Scientist: How can a small protein hold a surface where greasy side chains lie among polar groups and an exposed strand edge? That is the problem on this FlgO domain-containing protein from Spirochaeta lutea.

The target is: MLLLVSLSAGGQSMMVGVFGRADGWRIPEEITPGENPAGLSTELMRNIESGLMASGFDQGYITFNTPAVLHQNPLESQDQQPLYQLARQNGVSILLVAEVRIEYLPTVRSVRAQGQLSMIEIATGRVLEQELLTDITPGNALADVEEISGRMILSLW

The starting minibinder is: MIRIWEHKGFTITLIKKEDYSLILSRYIDDFGEDHTPRVYVNPKMSDEGIRDVIDRVINIENGLRQ

Here is the predicted structure of the unmutated complex.
């Protein structure tokens, strides 16, 4: 219903989120100088999030993250209707979420993420588009995620 | 330009840039966990629009904590 869409109020809102979990590794008991797997994982997830936010903003959305970037992903294991209801009530039309597993790579003393990026229509809870995320690192995450998610957003038009 | 104020228990930081405005809504909950939703908005958005966006983000943040 076009009359129910408040496009004239500054555009539609997009919510983004990154949910990550360690893929079979734990933080090393001894920390080597310059090696901080937990910090690298946080940086990686923040860079993924920034790519998502950049793509939403580039397409004219009011774009904001979800609050739980380092918690266990409740979207994978729980009923999502409370999230969708809150989002709908607050003007969000699209949820763009990355669900990744983060692997520690001891040979290069870094981390990488693999998983999927889903674009969800909040009104219905339906997945509109889905893309794989492969070999996403702290250094490439912003640019690669912005490119992938940007193409996904453009496919809506 | 940078403006910082308190709103509904959140510390709001508005950073206005030429091509965008960034809103940071920092809140430390009763368990000590730091929440910092970030919002990118059009640099020409009115103060009324900015307040509305902040309230929407806070509503979602509060609802997710329950």
């Amino acid at each position: 219903m076009l009359l129910l869409v408040s496009l004239s109020a500054g555009g539609q809102s997009m919510m983004v989120g990154v949910f990550g979990r360690a893929d079979g590794w734990r933080i090393p008991e001894e920390i080597t100088p310059g090696e901080n797997p937990a910090g690298l994982s946080t940086e990686l997830m923040r860079n993924i999030e920034s790519g998502l936010m950049a793509s939403g903003f580039d397409q004219g959305y009011i774009t904001f993250n979800t609050p739980a970037v380092l918690h266990q992903n409740p979207l994978e294991s729980q009923d999502q209707q409370p999230l969708y209801q809150l989002a709908r009530q607050n003007g969000v039309s699209i949820l763009l979420v990355a669900e990744v597993r983060i692997e520690y790579l001891p040979t290069v003393r870094s981390v990488r993420a693999q998983g999927q990026l889903s674009m969800i229509e909040i009104a219905t809870g339906r997945v509109l588009e889905q893309e794989l995320l492969t070999d996403i690192t702290p250094g490439n995450a912003l640019a690669d995620v912005e490119e992938i998610s940007g193409r996904m957003i453009l496919s809506l038009w | 330009m940078i403006r910082i104020w308190e709103h509904k228990g959140f510390t709001i930081t508005l950073i206005k840039k030429e091509d965008y405005s960034l809103i940071l809504s920092r809140y430390i909950d009763d368990f000590g966990e730091d929440h910092t939703p970030r919002v990118y908005v059009n640099p020409k958005m009115s103060d009324e629009g900015i307040r509305d966006v902040i309230d929407r983000v806070i509503n979602i943040e509060n609802g997710l904590r329950q």

Colleague: All structures and binding effects here are computed predictions, and none is measured. The binder lays a strand, including Arg38 and Tyr40, along the target's Thr63 to Asn65, and sets its helix against the target's Phe64, Leu86 and Asn90. Each mutant is compared with the parent, the best design so far.

Scientist: Take H35F. The binder's His35, on a strand, only grazes the target's Pro67.

Colleague: By the model, this mutant is more likely to bind, and it becomes the parent. Phe35 rests against the target's His71, and the binder's Arg38 gains a hydrogen bond to the target's Ser50. The nonpolar ring may suit that neighbor better.

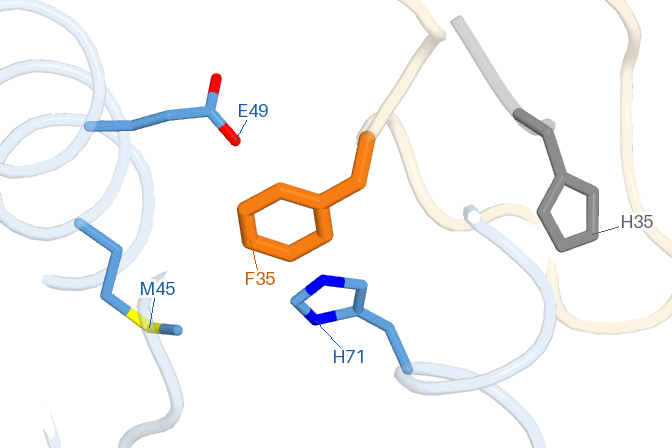
H35F near the target's Met45, Glu49 and His71, with the old side chain gray, the new one orange and target residues blue. Only one of the repeated predictions is pictured each time, with dashes for its possible hydrogen bonds; the discussion ignores those that don't recur across predictions.

Scientist: What about E33K/E61P? The binder's strand residue Glu33 touches the target's His71, while Glu61, in the helix, touches the target's Ala68 and hydrogen-bonds to its backbone.

Colleague: Binding is far less likely, and the model cannot place the binder reliably. Proline may disrupt the helix and cannot make that hydrogen bond, but the charge reversal could also contribute.

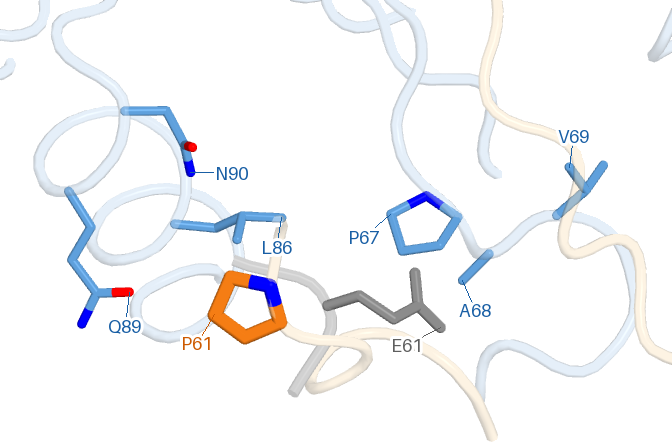
E61P with the target's Pro67, Ala68, Val69 and Leu86.

Scientist: And R38K? The binder's Arg38 forms a salt bridge with the target's Glu49, hydrogen-bonds to Ser50, lies against Met53 and makes backbone hydrogen bonds with Asn65.

Colleague: The model makes it less likely to bind. Lys38 keeps only the bonds to Asn65. Positive charge alone seems insufficient, probably because arginine's longer reach and flat, branched tip serve several partners at once.

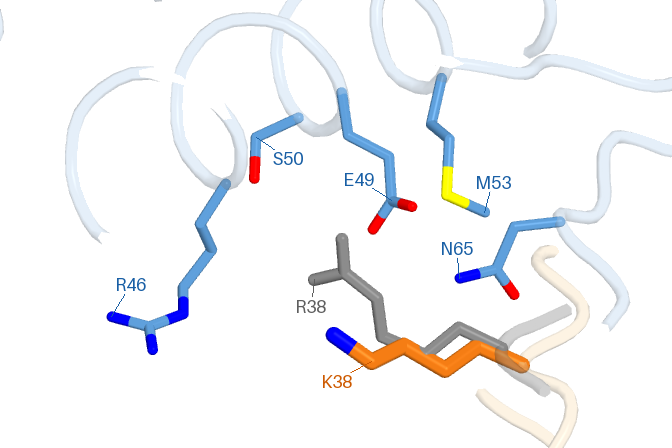
R38K with the target's Glu49, Ser50, Met53 and Asn65.

Scientist: I60M/G63N/L64V changes the binder's helix. Ile60 contacts the target's Met15, Phe64, Ala87 and Asn90, Gly63 skims Leu86, and Leu64 meets Val69, Leu83 and Leu86.

Colleague: That combination is far less likely to bind, by the model. On the target, Met60 gives up Met15 and Ala87 while gaining Leu86, and Val64 trades Val69 and Leu83 for Leu70. Asn63 still only skims Leu86. All this suggests that shape matters as well as greasiness, though no edit can be blamed alone.

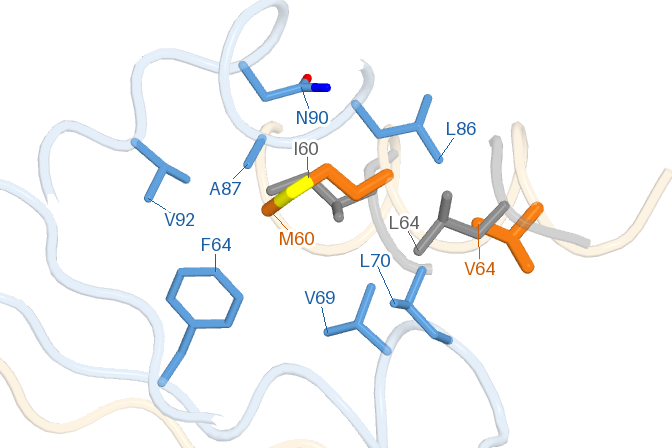
I60M and L64V with the target's Phe64, Val69, Leu70, Leu86 and Asn90.

Scientist: How does Y27Q fare? Tyr27 sits on a binder strand, with no lasting target contact.

Colleague: It comes out less likely to bind in the model. Gln27 makes no lasting contact either, so the interface offers no explanation. The ring might support the binder's own fold.

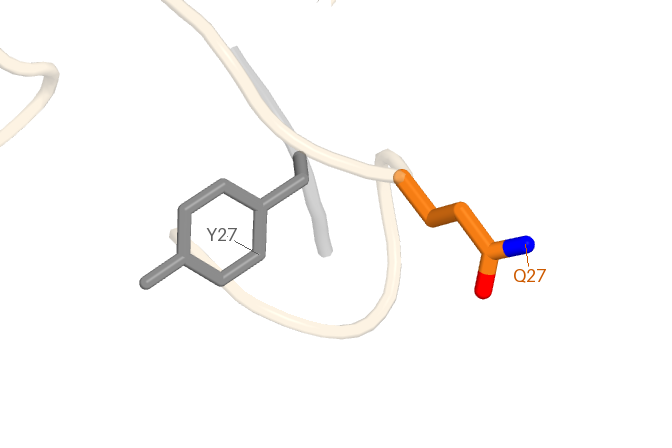
Y27Q, with no target residue close enough to draw.

Scientist: Consider V39N. Val39, on the binder's pairing strand, leans on the target's Phe64.

Colleague: The modelled chance of binding falls sharply. The binder shifts, and Asn39 only brushes the target's Asn65 and Pro67. The binder's Arg38 loses Glu49, Met53 and its backbone pairing with Asn65, while other binder residues move onto Phe64. A polar amide is probably costly to bury beside that ring.

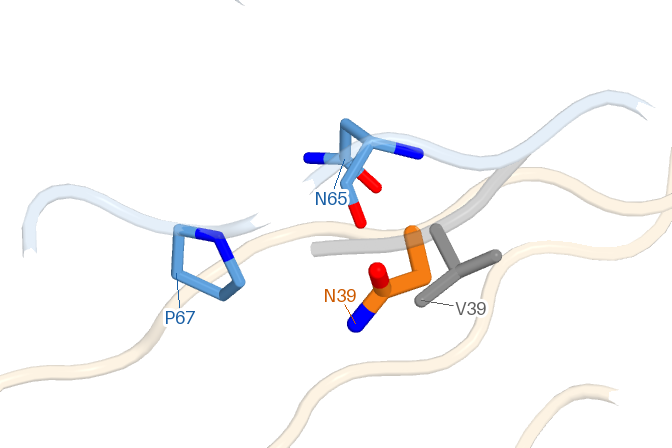
V39N with the target's Asn65 and Pro67.

Scientist: Then F35H/R38P? The binder's Phe35 touches the target's His71, and Arg38 has its network with Glu49, Ser50, Met53 and Asn65.

Colleague: This one is far less likely to bind, with no dependable placement in the model. The starting design docks with His35, so proline is the stronger suspect. It lacks both arginine's charge and the backbone NH used in strand pairing.

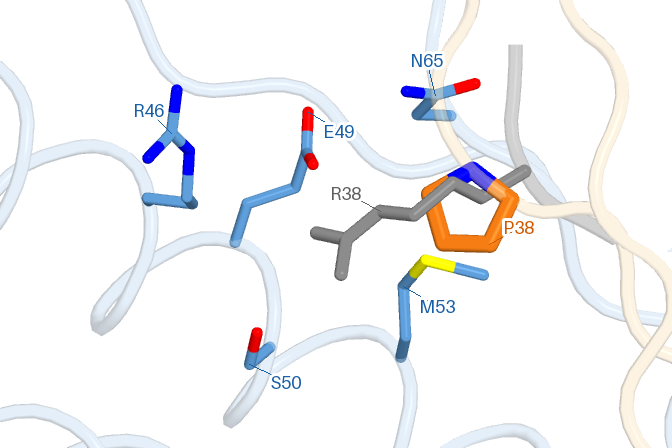
R38P with the target's Glu49, Ser50, Met53 and Asn65.

Scientist: What happens with E33R/R56A/L64D? The binder's Glu33 touches the target's His71. In the helix, Arg56 lies against the target's Asn90, and Leu64 against Val69, Leu83 and Leu86.

Colleague: The model finds binding much less likely and settles on no trustworthy arrangement. Aspartate would put a charge into a hydrocarbon patch, a plausible cause, but the other edits also alter contact residues.

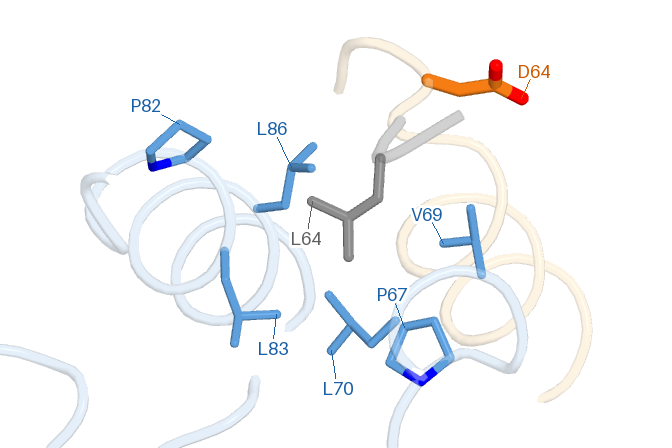
L64D with the target's Val69, Leu83 and Leu86.

Scientist: And F31H/I60S? The binder's loop residue Phe31 has no persistent target contact, while Ile60 sits among the target's Met15, Phe64, Ala87 and Asn90.

Colleague: Far less likely to bind, says the model, and its placement is uncertain. Small, polar serine would probably leave that pocket underfilled, although His31 may share the blame.

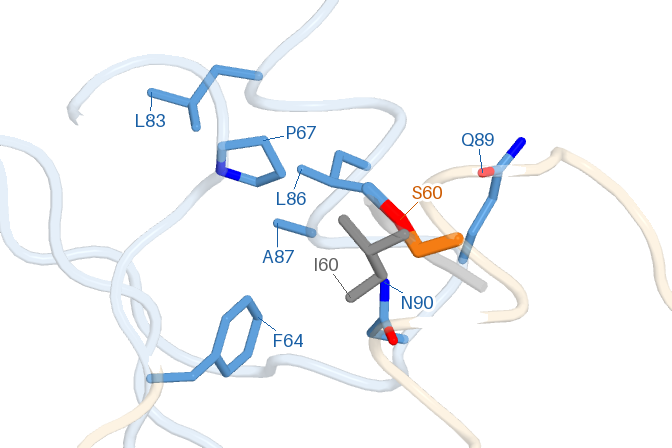
I60S with the target's Phe64, Leu86, Ala87 and Asn90.

Scientist: In D29N/R65M, the binder's Asp29 is on a strand and Arg65 is in the helix. Neither keeps contact with the target.

Colleague: The pair leaves the binder less likely to bind, by the model. The replacements make no steady contact either. Both remove a charge, but the contacts do not explain the decline.

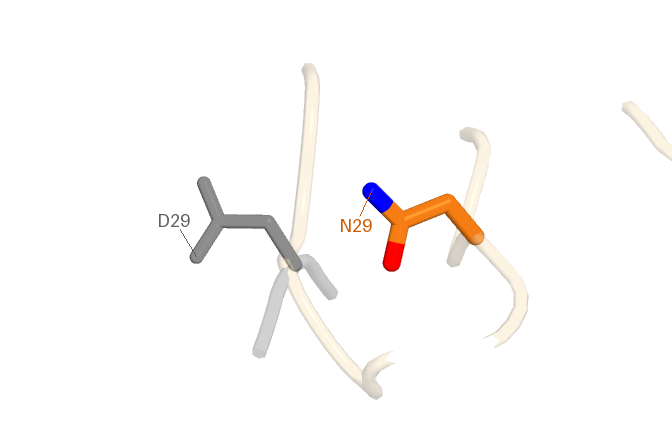
D29N, with no target residue within drawing range.

Scientist: What of P43V? Pro43 lies in a binder loop just past the pairing strand, without a stable target contact.

Colleague: Binding becomes less likely in the model. Val43 finds no stable partner either. Proline's rigidity may help shape the loop, but that is conjecture.

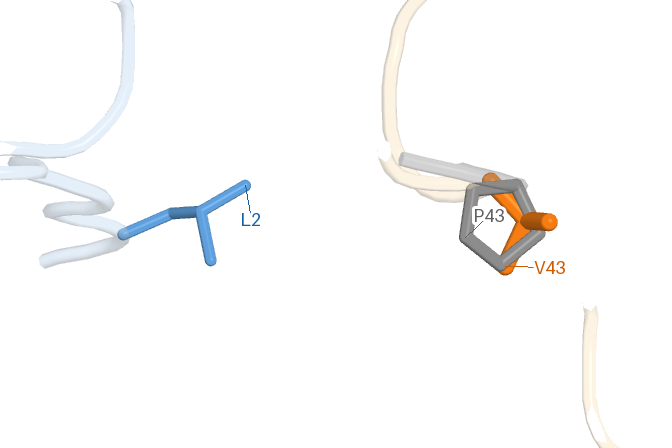
P43V with the target's Leu2.

Scientist: How about N59L/R65V, in the binder's helix? Asn59 hydrogen-bonds to the target's Asn90, and Arg65 has no regular partner on the target.

Colleague: By the model, it is much less likely to bind, and no convincing complex emerges. Leucine cannot replace the amide's hydrogen bond, and valine is a poor helix former, so either could matter.

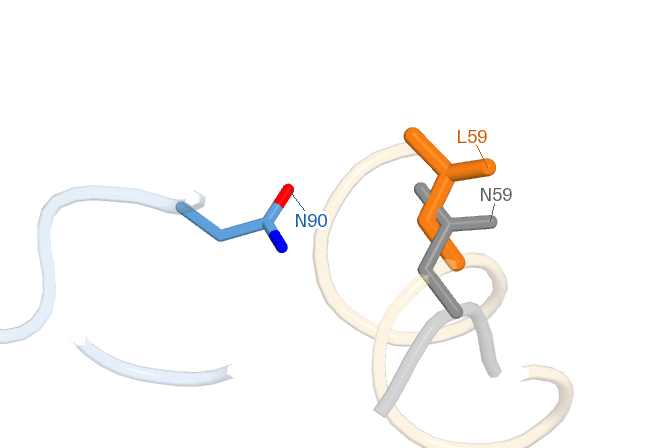
N59L with the target's Asn90.

Scientist: Take S25M/V39A, on the binder's strands. Ser25 has no sustained target contact, and Val39 leans on the target's Phe64.

Colleague: The model rates it more likely to bind, so it is the new parent. Met25 stays clear of the interface, while Ala39 lightly touches the target's Met53, Thr63 and Phe64. Unlike asparagine, alanine is nonpolar, and its small size may let the strands settle together. Met25 could instead help the fold, so the credit stays undivided.

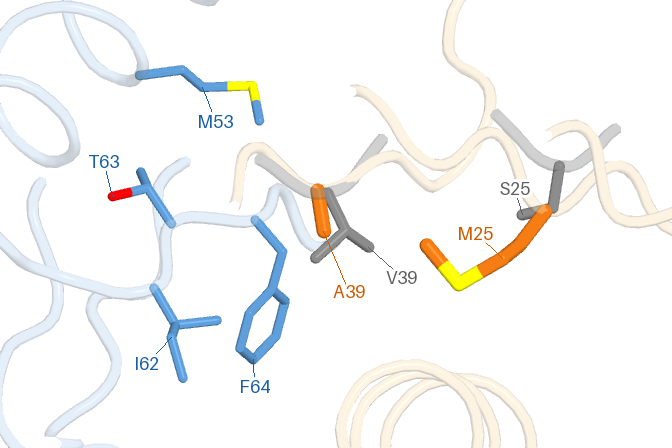
V39A and S25M with the target's Met53, Ile62, Thr63 and Phe64.

Scientist: And V41F? The binder's Val41, on the pairing strand, just grazes the target's Phe57 and Ile62.

Colleague: It is about as likely to bind as the parent, by the model, and is not kept. Phe41 sits against Ile62, but the binder's Asp34 loses a salt bridge that it makes in this parent with the target's Arg46. Those changes may offset each other.

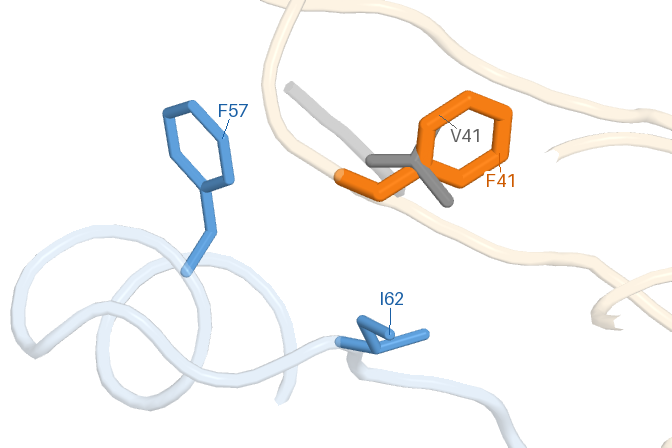
V41F with the target's Phe57 and Ile62.

Scientist: What about D19T/S21A/F35H? The binder's loop residue Asp19 brushes the target's Phe57, and Ser21, on a strand, has no lasting contact. Phe35 now touches the target's Met45, Arg46, Glu49, Pro67 and His71.

Colleague: This mutant is more likely to bind in the model and takes over as parent. Thr19 still brushes Phe57, Ala21 has no steady partner, and His35 only grazes Pro67. The binder's Asp34 loses its salt bridge, but Val41 settles against the target's Ile62 and Glu61 gains a hydrogen bond to the target's Thr66. A better fit elsewhere may outweigh the losses. Phe35 is evidently dispensable in this setting, though that does not show that histidine itself helps.

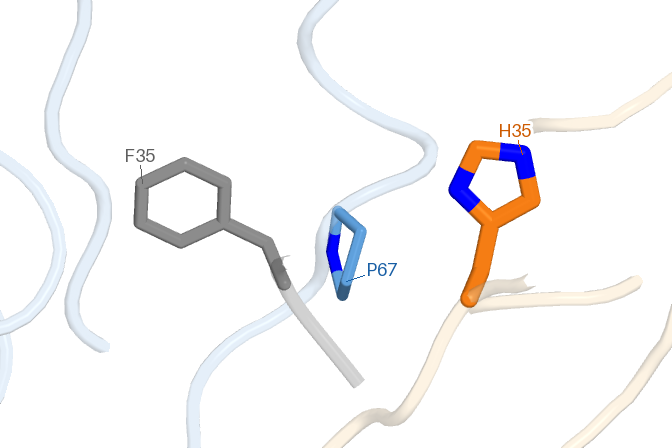
F35H with the target's Pro67.

Scientist: Consider N42Q/L64S. The binder's loop residue Asn42 skims the target's Phe57. Leu64 contacts the target's Thr66, Ala68, Val69, Gln72, Leu83 and Leu86, with a backbone hydrogen bond to Gln72.

Colleague: The model judges it less likely to bind, so the parent stays. Gln42 lies against Phe57, but Ser64 retains only Ala68, and the binder's Ala39 loses the target's Phe64. Stripping leucine from its hydrophobic patch probably costs more than glutamine adds, though neither edit is isolated.

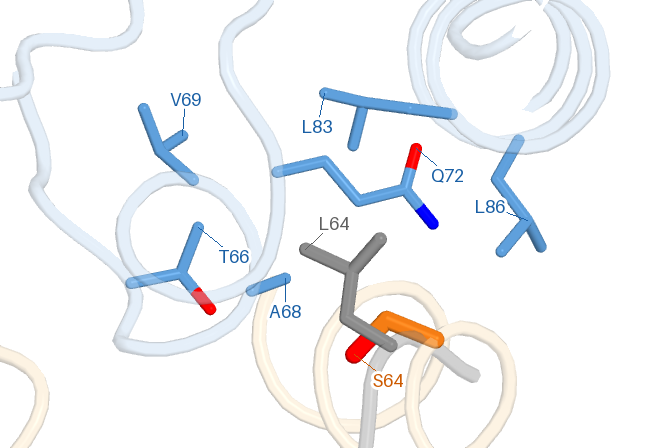
L64S with the target's Thr66, Ala68, Val69, Gln72, Leu83 and Leu86.

Scientist: Which design is best overall?

Colleague: The one carrying D19T/S21A/S25M/V39A, with position 35 back to histidine. By the model, it is far more likely to bind than the start, and its interface is confidently predicted.

Its sequence is: MIRIWEHKGFTITLIKKETYALILMRYIDDFGEDHTPRAYVNPKMSDEGIRDVIDRVINIENGLRQ

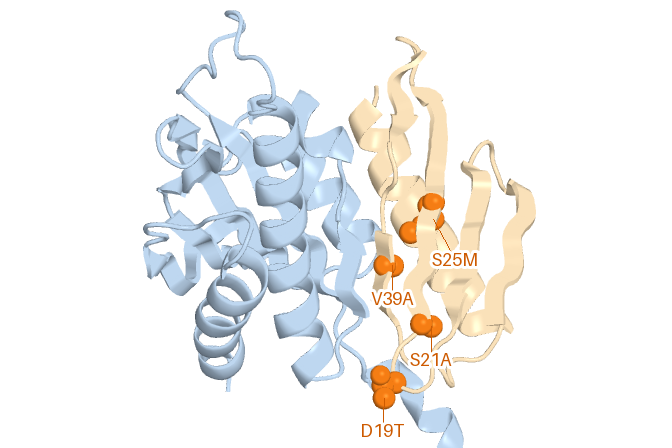
The final complex, with the target pale blue, the binder pale orange and side chains that differ from the start as orange spheres.

Scientist: So what does this target want from a binder?

Colleague: The predictions favor a strand paired with the target's Thr63 and Asn65. On it, the binder's Arg38 reaches the target's Glu49 and Met53, and a small nonpolar residue at 39 faces Phe64. The binder's Tyr40 lies on Met53 and Phe57, with Tyr20 also on Phe57, though neither tyrosine is varied here.

On the helix, they favor Ile60 against the target's Phe64 and Ala87, and Leu64 against Val69, Leu83 and Leu86. Around these, the binder's Arg56 and Asn59 hydrogen-bond to the target's Asn90, and Glu61 to Thr66 and Ala68. The helix evidence comes from combined edits, so it is less certain for any one position.

The predictions argue against lysine at binder position 38, proline in the pairing strand or helix, and polar or charged side chains at 39, 60 and 64. Extra bulk at 41 brings no predicted gain, and residues away from the interface, such as the binder's Tyr27 and Pro43, are not automatically free to change.